Researcher: This site on a DUF3828 domain-containing protein from Sulfurimonas mixes greasy, aromatic side chains with charged and polar ones. How does a minibinder cover the first kind while satisfying the second?

The target is MTKYFIFYIFFSLTIFASEVDNKPFRELVVSYNHGVLLAAKKKKFDHLQEYLTQEIYFKTWIWLESYQDNYLFMDALLLGIKFGEFNQDGITATLDTHEKWKYRYIDIFRKKVSSEPVKTDYDMRYFFIQLEDGTWKINHIKIIKEVNTPIEDK

The starting binder is MEDESVPASPFRMFPRFMFDFLDELFKYYSSEPPEGSEERRKEFYKYVKRILSKYLAKYLRKFRRESRRR

Predicted complex (target, then binder):
Amino acid sequence: MTKYFIFYIFFSLTIFASEVDNKPFRELVVSYNHGVLLAAKKKKFDHLQEYLTQEIYFKTWIWLESYQDNYLFMDALLLGIKFGEFNQDGITATLDTHEKWKYRYIDIFRKKVSSEPVKTDYDMRYFFIQLEDGTWKINHIKIIKEVNTPIEDK
Amino acid sequence: MEDESVPASPFRMFPRFMFDFLDELFKYYSSEPPEGSEERRKEFYKYVKRILSKYLAKYLRKFRRESRRR
């Protein structure tokens, strides 16, 4: 009786610890995506440096600013995100997601919508690196699969 | 790009094309590093952004012209 109770507690703790171990990485992905949407709307990019290493930060900045230089503002909505496989090996980690997005571009100079809204399904892989101070950041983002779907009536 | 049809819409490039394209550019410039400073790297990033902005502007004009022919 007692030995099975102790074994059961140990098994339960192992399961709980495993789920908690990837929570900071899920939070980074969510914070990054929220930060991109904020940057697209308000041209405030500095907060992205909290989530991104310098190279991926500048790639994100170049992407958004090149469109905004042409008066194209991304109007996007994250419809849903599901987290998948997580792997950690020392100071590196990966987290897979399935993401559903709806987006369009608005031409603020011509004062009209430049594109029809598109639903996009992504399979993504986020790569993380741990800095010397113990902080984790997104170091690379890979799009595994992208499927664009016309928006349909319900 | 050697498409015979209407050019692909630039409005469907949520980050896939830009990240892959920037990855190739960064490999090239990283393998020939400018001398040392964070300031010089920031100038490189600004230069790349300016080129892409001009290229996107030219592409948008072509895309809009071709779309009006319909």
């Amino acid at each position: 009786m007692t030995k099975y109770f102790i074994f059961y507690i140990f098994f339960s703790l192992t399961i709980f610890a495993s789920e908690v171990d990837n929570k900071p990485f899920r939070e980074l992905v969510v914070s990054y995506n929220h930060g991109v949407l904020l940057a697209a709307k308000k041209k405030k990019f500095d907060h992205l440096q909290e989530y991104l290493t310098q190279e991926i930060y500048f790639k994100t900045w170049i992407w958004l600013e090149s469109y905004q230089d042409n008066y194209l503002f991304m109007d996007a909505l994250l419809l849903g995100i599901k987290f998948g496989e997580f792997n950690q090996d020392g100071i590196t980690a990966t987290l897979d997601t399935h993401e559903k997005w709806k987006y369009r571009y608005i031409d603020i100079f011509r004062k009209k919508v430049s594109s029809e809204p598109v639903k996009t399904d992504y399979d993504m892989r986020y790569f993380f690196i741990q800095l010397e101070d113990g902080t984790w950041k997104i170091n690379h983002i890979k799009i595994i699969k992208e499927v664009n779907t016309p928006i349909e009536d319900k | 790009m050697e498409d015979e049809s209407v050019p692909a819409s630039p409005f469907r490039m949520f980050p896939r094309f830009m990240f892959d394209f920037l990855d190739e550019l960064f490999k090239y410039y990283s393998s020939e590093p400018p001398e040392g400073s964070e300031e010089r790297r920031k100038e490189f990033y600004k230069y790349v952004k300016r080129i892409l902005s001009k290229y996107l502007a030219k592409y948008l004009r072509k895309f809009r012209r071709e779309s009006r022919r319909r």

Modeller: It brings two helices to that surface. The structures and changes in binding are all computed estimates, untested by experiment. Swaps are always in the binder, and the residues they touch belong to the target. Each trial is compared with the parent sequence, the best design so far.

Researcher: In P10D/E38R, first-helix P10 hydrogen-bonds through its backbone to target Y67, and second-helix E38 grazes Q54. Does the pair favour or disfavour binding?

Modeller: It is predicted to disfavour binding. D10 has no lasting contact, R38 still only grazes Q54, and binder F11 leaves target L72. Despite new contacts elsewhere, losing proline's rigidity may unsettle the start of the helix.

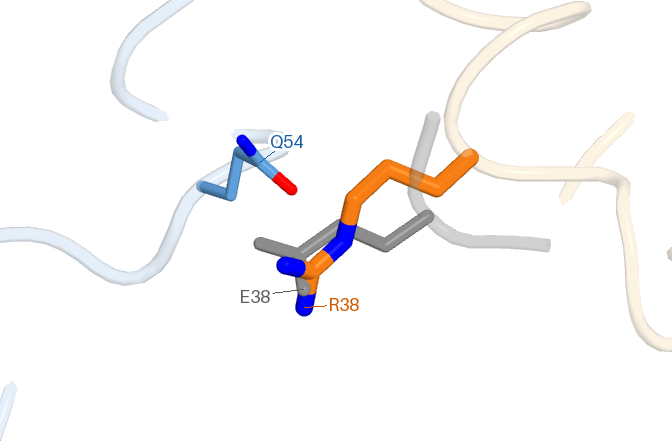
E38R near target Q54, with the old binder overlaid on the new pose, the old side chain gray, the new one orange and target residues blue. Only one of the repeated predictions is pictured each time, with dashes for its possible hydrogen bonds; some don't hold up in repeat predictions, and the text doesn't count them.

Researcher: Assume M18L/R64M is introduced. First-helix M18 rests on target W63, while second-helix R64 forms a salt bridge with D107 but lies against the like-charged R110. Does binding drop?

Modeller: Yes, it is predicted to drop sharply, with no reliable placement of the binder. Losing the salt bridge may outweigh any relief from repulsion, or branched leucine may fit W63 poorly.

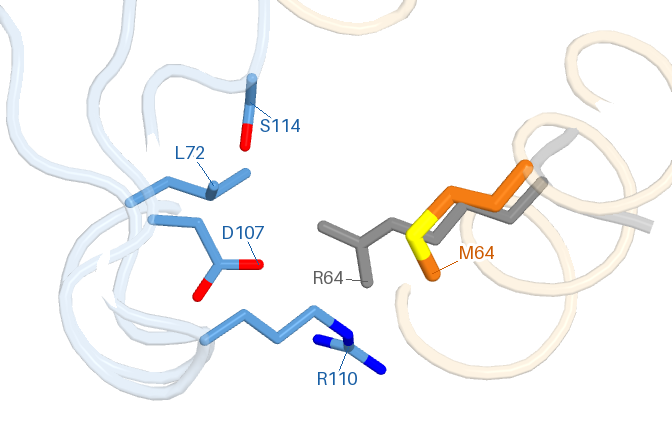
R64M, overlaid on the earlier pose, with target D107 and R110.

Researcher: On the second helix, Y45 covers target F58 and I62, and L60 meets N70 and L72. Does Y45K/L60V weaken the interaction?

Modeller: Yes, the predicted weakening is large, and the binding position becomes uncertain. Lysine probably replaces a ring poorly on this hydrophobic patch, and valine has less reach than leucine.

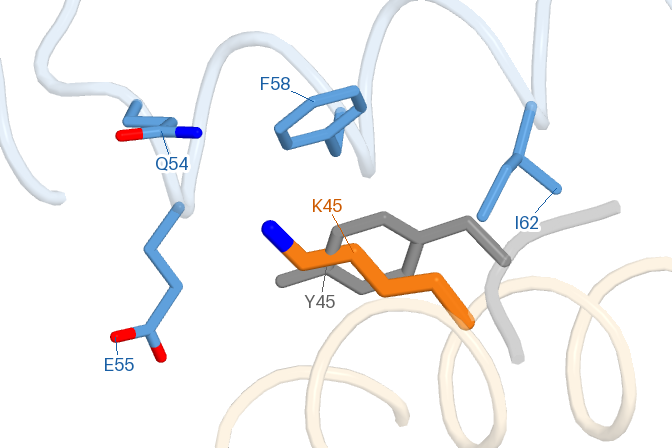
Y45K with target F58 and I62.

Researcher: First-helix F11 nestles among target L72, Y105, S114 and S115, and M18 is against W63. What is the effect of F11I/M18S?

Modeller: Negative, by prediction. The binder shifts, I11 keeps only Y105, and S18 leaves W63 to brush I143. Smaller side chains seem to cover these surfaces less well, despite fresh contacts with target K59 and S66.

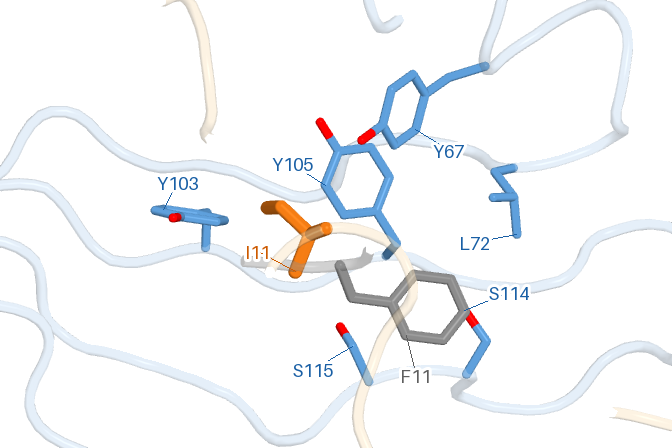
F11I with target L72, Y105, S114 and S115.

Researcher: First-helix R12 makes a backbone hydrogen bond to target Y103. Is R12K/M18Q, which also changes the partner of W63, a gain-of-affinity pair?

Modeller: No, predicted affinity falls, and no dependable pose emerges. Lysine keeps the charge, so I suspect polar glutamine against the tryptophan, though neither swap is isolated.

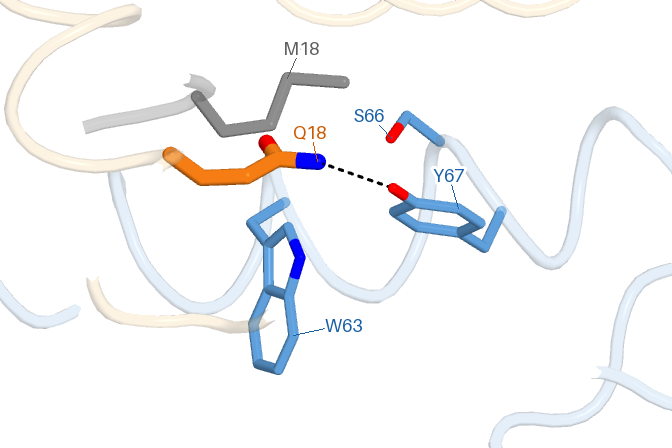
M18Q with target W63, S66 and Y67.

Researcher: First-helix R16 leans on target I143, and R64 sits by D107 and R110. Is the target bound less tightly after R16L/R64I?

Modeller: Yes, far less tightly in the prediction, with no convincing arrangement. Both hydrophobic replacements of R64 accompany large losses, suggesting that its charge helps this parent sequence, but each comes with another swap.

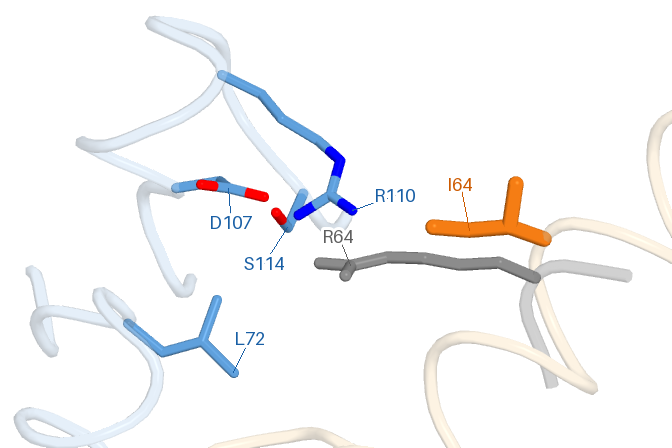
R64I, overlaid on the earlier pose, with target D107 and R110.

Researcher: First-helix D23 pairs with target K59, close to the like-charged E55. Second-helix K49 lies along W61, I62 and E65 and pairs with D69. How does D23I/K49R bear on binding?

Modeller: It is predicted to disfavour binding strongly, leaving the pose unresolved. Isoleucine cannot form the salt bridge, and arginine's broader tip may not fit where lysine does.

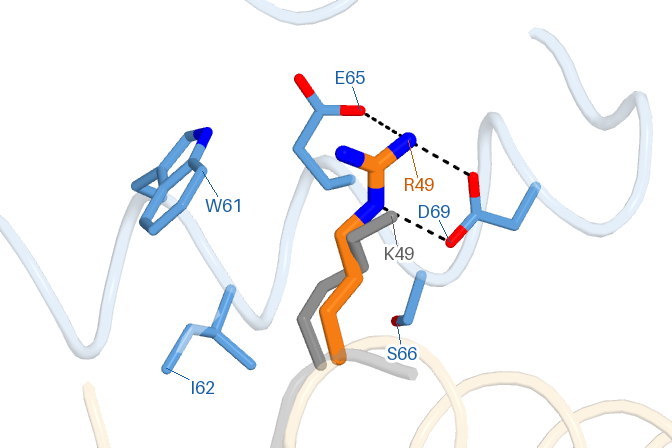
K49R with target W61, I62, E65 and D69.

Researcher: On the second helix, K46 hardly reaches target W61, while S53 hydrogen-bonds to D69 and, through its backbone, to N70. With K46V/S53T, would binding drop?

Modeller: No, it is predicted to rise, and both swaps enter the parent sequence. V46 settles against W61. T53 gives up the D69 hydrogen bond but keeps the one to N70 and touches S66. Better nonpolar contact plausibly pays for the lost bond.

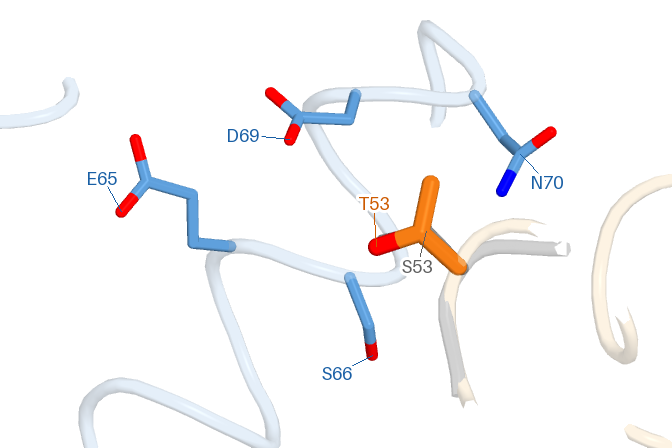
S53T with target S66, D69 and N70.

Researcher: In this parent sequence, R12 makes a backbone hydrogen bond to target Y105, and first-helix P15 rests on W63. Does R12Q/P15N weaken the interaction?

Modeller: No, the modelled interaction tightens, and both are carried forward. Q12 hydrogen-bonds to target Y103, T120, E146 and N148, and N15 to W63 and Y67. Binder V6 also joins target N148 backbone to backbone, although P10 loses its bond to Y67. Amides both donate and accept hydrogen bonds, which probably suits this polar-tipped aromatic patch.

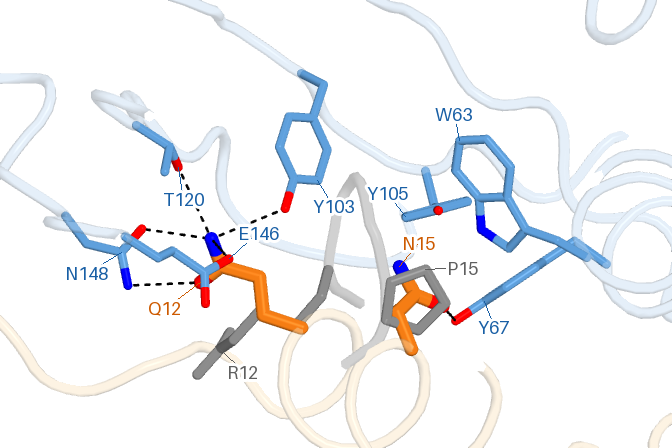
R12Q/P15N with target W63, Y67, Y103, T120, E146 and N148.

Researcher: First-helix F26 lies across target E55 and K59, and second-helix L56 touches S66 and Y67. What does F26D/L56R do to binding?

Modeller: The predicted effect is strongly negative, with no trustworthy pose. Both swaps put charge where nonpolar packing was, and aspartate may also repel E55.

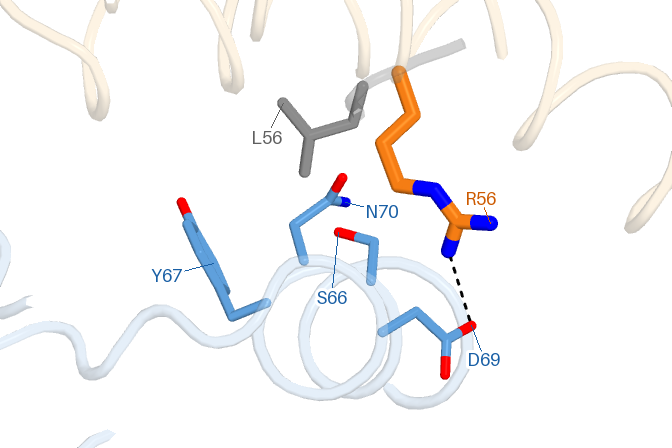
L56R with target S66, Y67, D69 and N70.

Researcher: First-helix L22 sits against target K59 and I62, beside the salt bridge from D23 to K59. Does L22P/D23Y gain affinity?

Modeller: No, computed affinity falls steeply, and the binder finds no clear position. Proline likely disrupts the helix, while tyrosine removes the charge pairing.

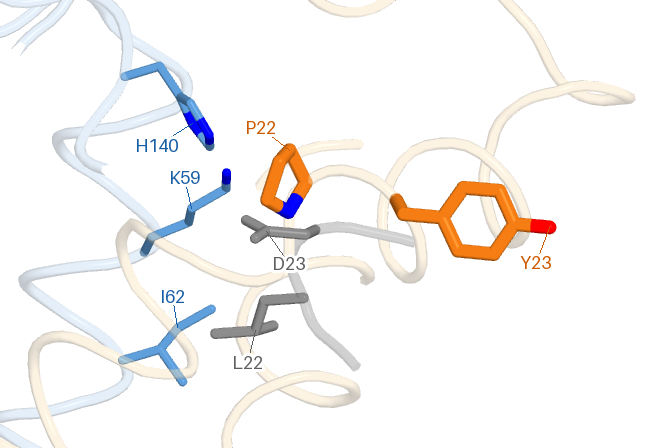
L22P/D23Y, overlaid on the earlier pose, with target K59, I62 and H140.

Researcher: First-helix S30 just skims target E55, and second-helix R41 now only skims Q54. Does S30R/R41Q loosen the hold on the target?

Modeller: No, a tighter hold is predicted, so both join the parent sequence. R30 lies along E55 and forms a salt bridge with it, while Q41 stays marginal. The new charge pair is the likelier cause, though the swaps come together.

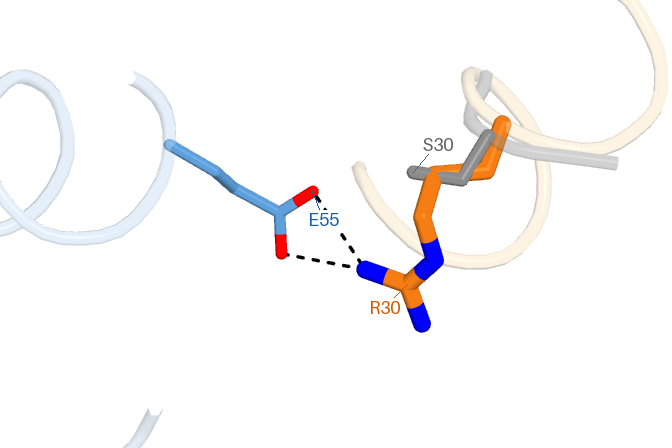
S30R with target E55.

Researcher: First-helix F19 now contacts target W63 and I143, and Y45 contacts F58. Is F19N/Y45V favourable or unfavourable for binding?

Modeller: Very unfavourable, the prediction says, with no credible docked structure. Both rings give way to small side chains, probably leaving hydrophobic target surface uncovered.

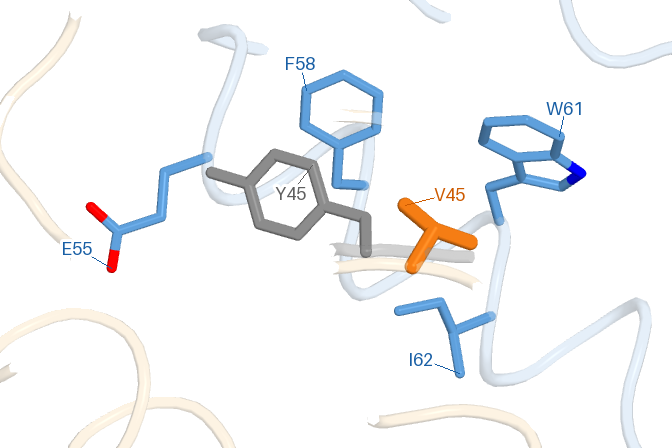
Y45V with target F58, W61 and I62.

Researcher: R16 now forms a salt bridge with target E146, and L22 still meets K59 and I62. Assuming R16P/L22I, does binding drop?

Modeller: Yes, a large drop is predicted. I22 keeps those partners and adds W63, but P16 has no stable contact, the binder shifts, and its V6 loses the backbone bond to target N148. Proline may both remove the salt bridge and distort the helix.

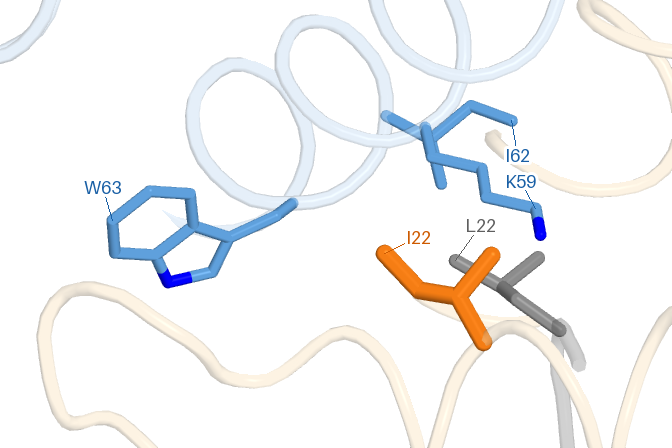
L22I with target K59, I62 and W63.

Researcher: A8, in the binder's opening loop, lightly touches target N148, and F26 spans E55 and K59. Does A8G/F26N weaken the interaction?

Modeller: Yes, greatly, according to the prediction, which yields no settled pose. Like aspartate, asparagine probably cannot cover the carbon stretches of those charged side chains. Glycine may also loosen the loop.

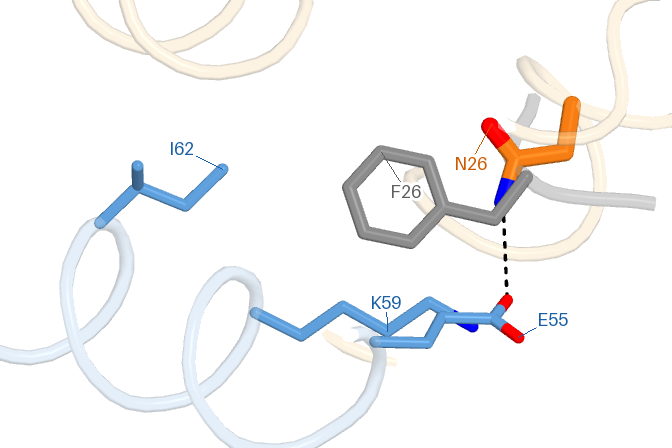
F26N with target E55, K59 and I62.

Researcher: F11 now touches target Y67, Y105 and S115, while first-helix M13 has no regular partner. What is the effect of F11L/M13D?

Modeller: The predicted effect is negative. L11 keeps both tyrosines and gains a backbone bond to Y67, but loses S115. As with isoleucine, the ring's reach may be missed. D13 makes no lasting contact, so the interface doesn't reveal its role.

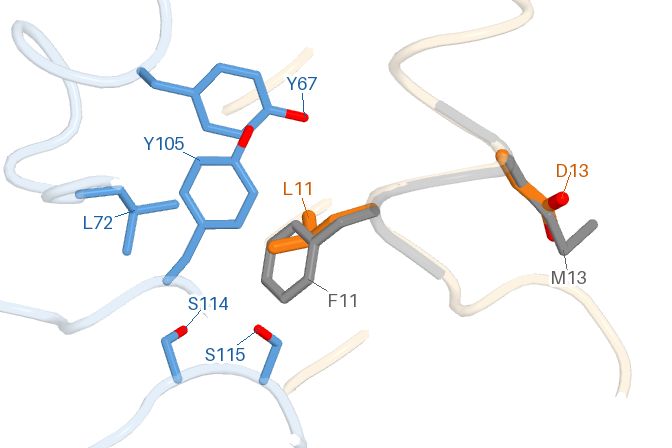
F11L/M13D with target Y67, Y105 and S115.

Researcher: F19 lies against target W63 and I143, and second-helix K42 scarcely meets F58. Is F19Y/K42E a gain in affinity?

Modeller: No, it reduces predicted affinity. Y19 trades those partners for K59 and a hydrogen bond to the backbone of I141, while E42 rests on F58. The hydroxyl may draw the ring away from its hydrophobic seat.

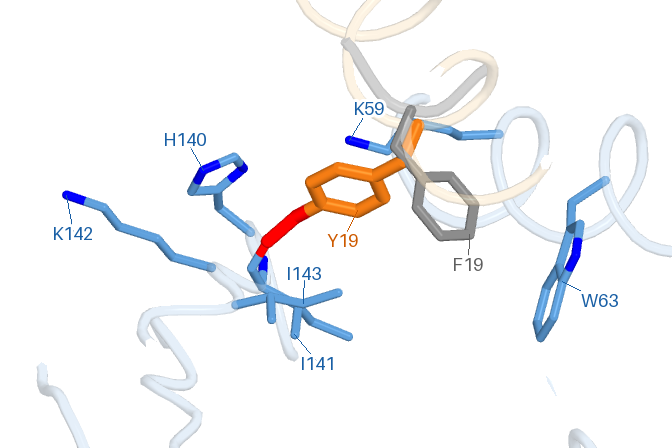
F19Y with target K59, W63, I141 and I143.

Researcher: Which design comes out best overall?

Modeller: The one carrying R12Q/P15N/S30R/R41Q/K46V/S53T. It is predicted to bind far better than the start, with a confidently modelled interface.

Its sequence is MEDESVPASPFQMFNRFMFDFLDELFKYYRSEPPEGSEERQKEFYVYVKRILTKYLAKYLRKFRRESRRR

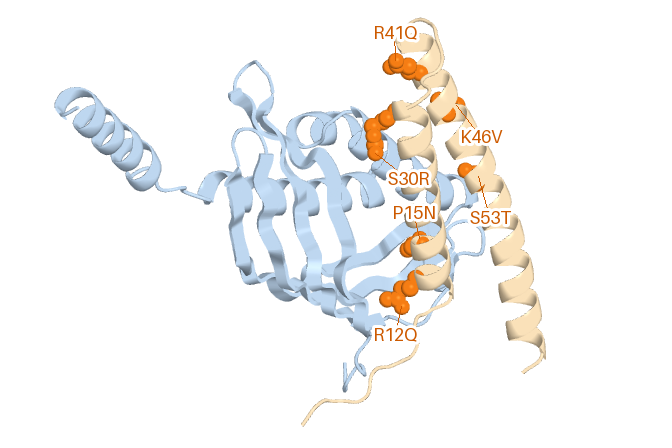
The whole final complex, with the target pale blue, the binder pale orange and side chains that differ from the start as orange spheres.

Researcher: So what does this target want from a binder?

Modeller: The predictions favour a hydrophobic core, though paired swaps leave individual roles inferred. That means phenylalanine at binder positions 11, 19 and 26, M18 against target W63, Y45 against F58, V46 against W61, and leucines at 22, 56 and 60.

Around it, they favour amides at binder positions 12 and 15 for target Y103, T120, N148 and Y67, threonine at 53 beside S66, and a loop that holds N148 through its backbone. Charges do well opposite a partner: binder R16, D23, R30 and K49 pair with target E146, K59, E55 and D69. The case for R64 is less clear, since the final model keeps it near target R110 without the D107 salt bridge.

They disfavour shrinking the aromatic side chains, making the core polar, stripping paired charges, and introducing proline within the first helix.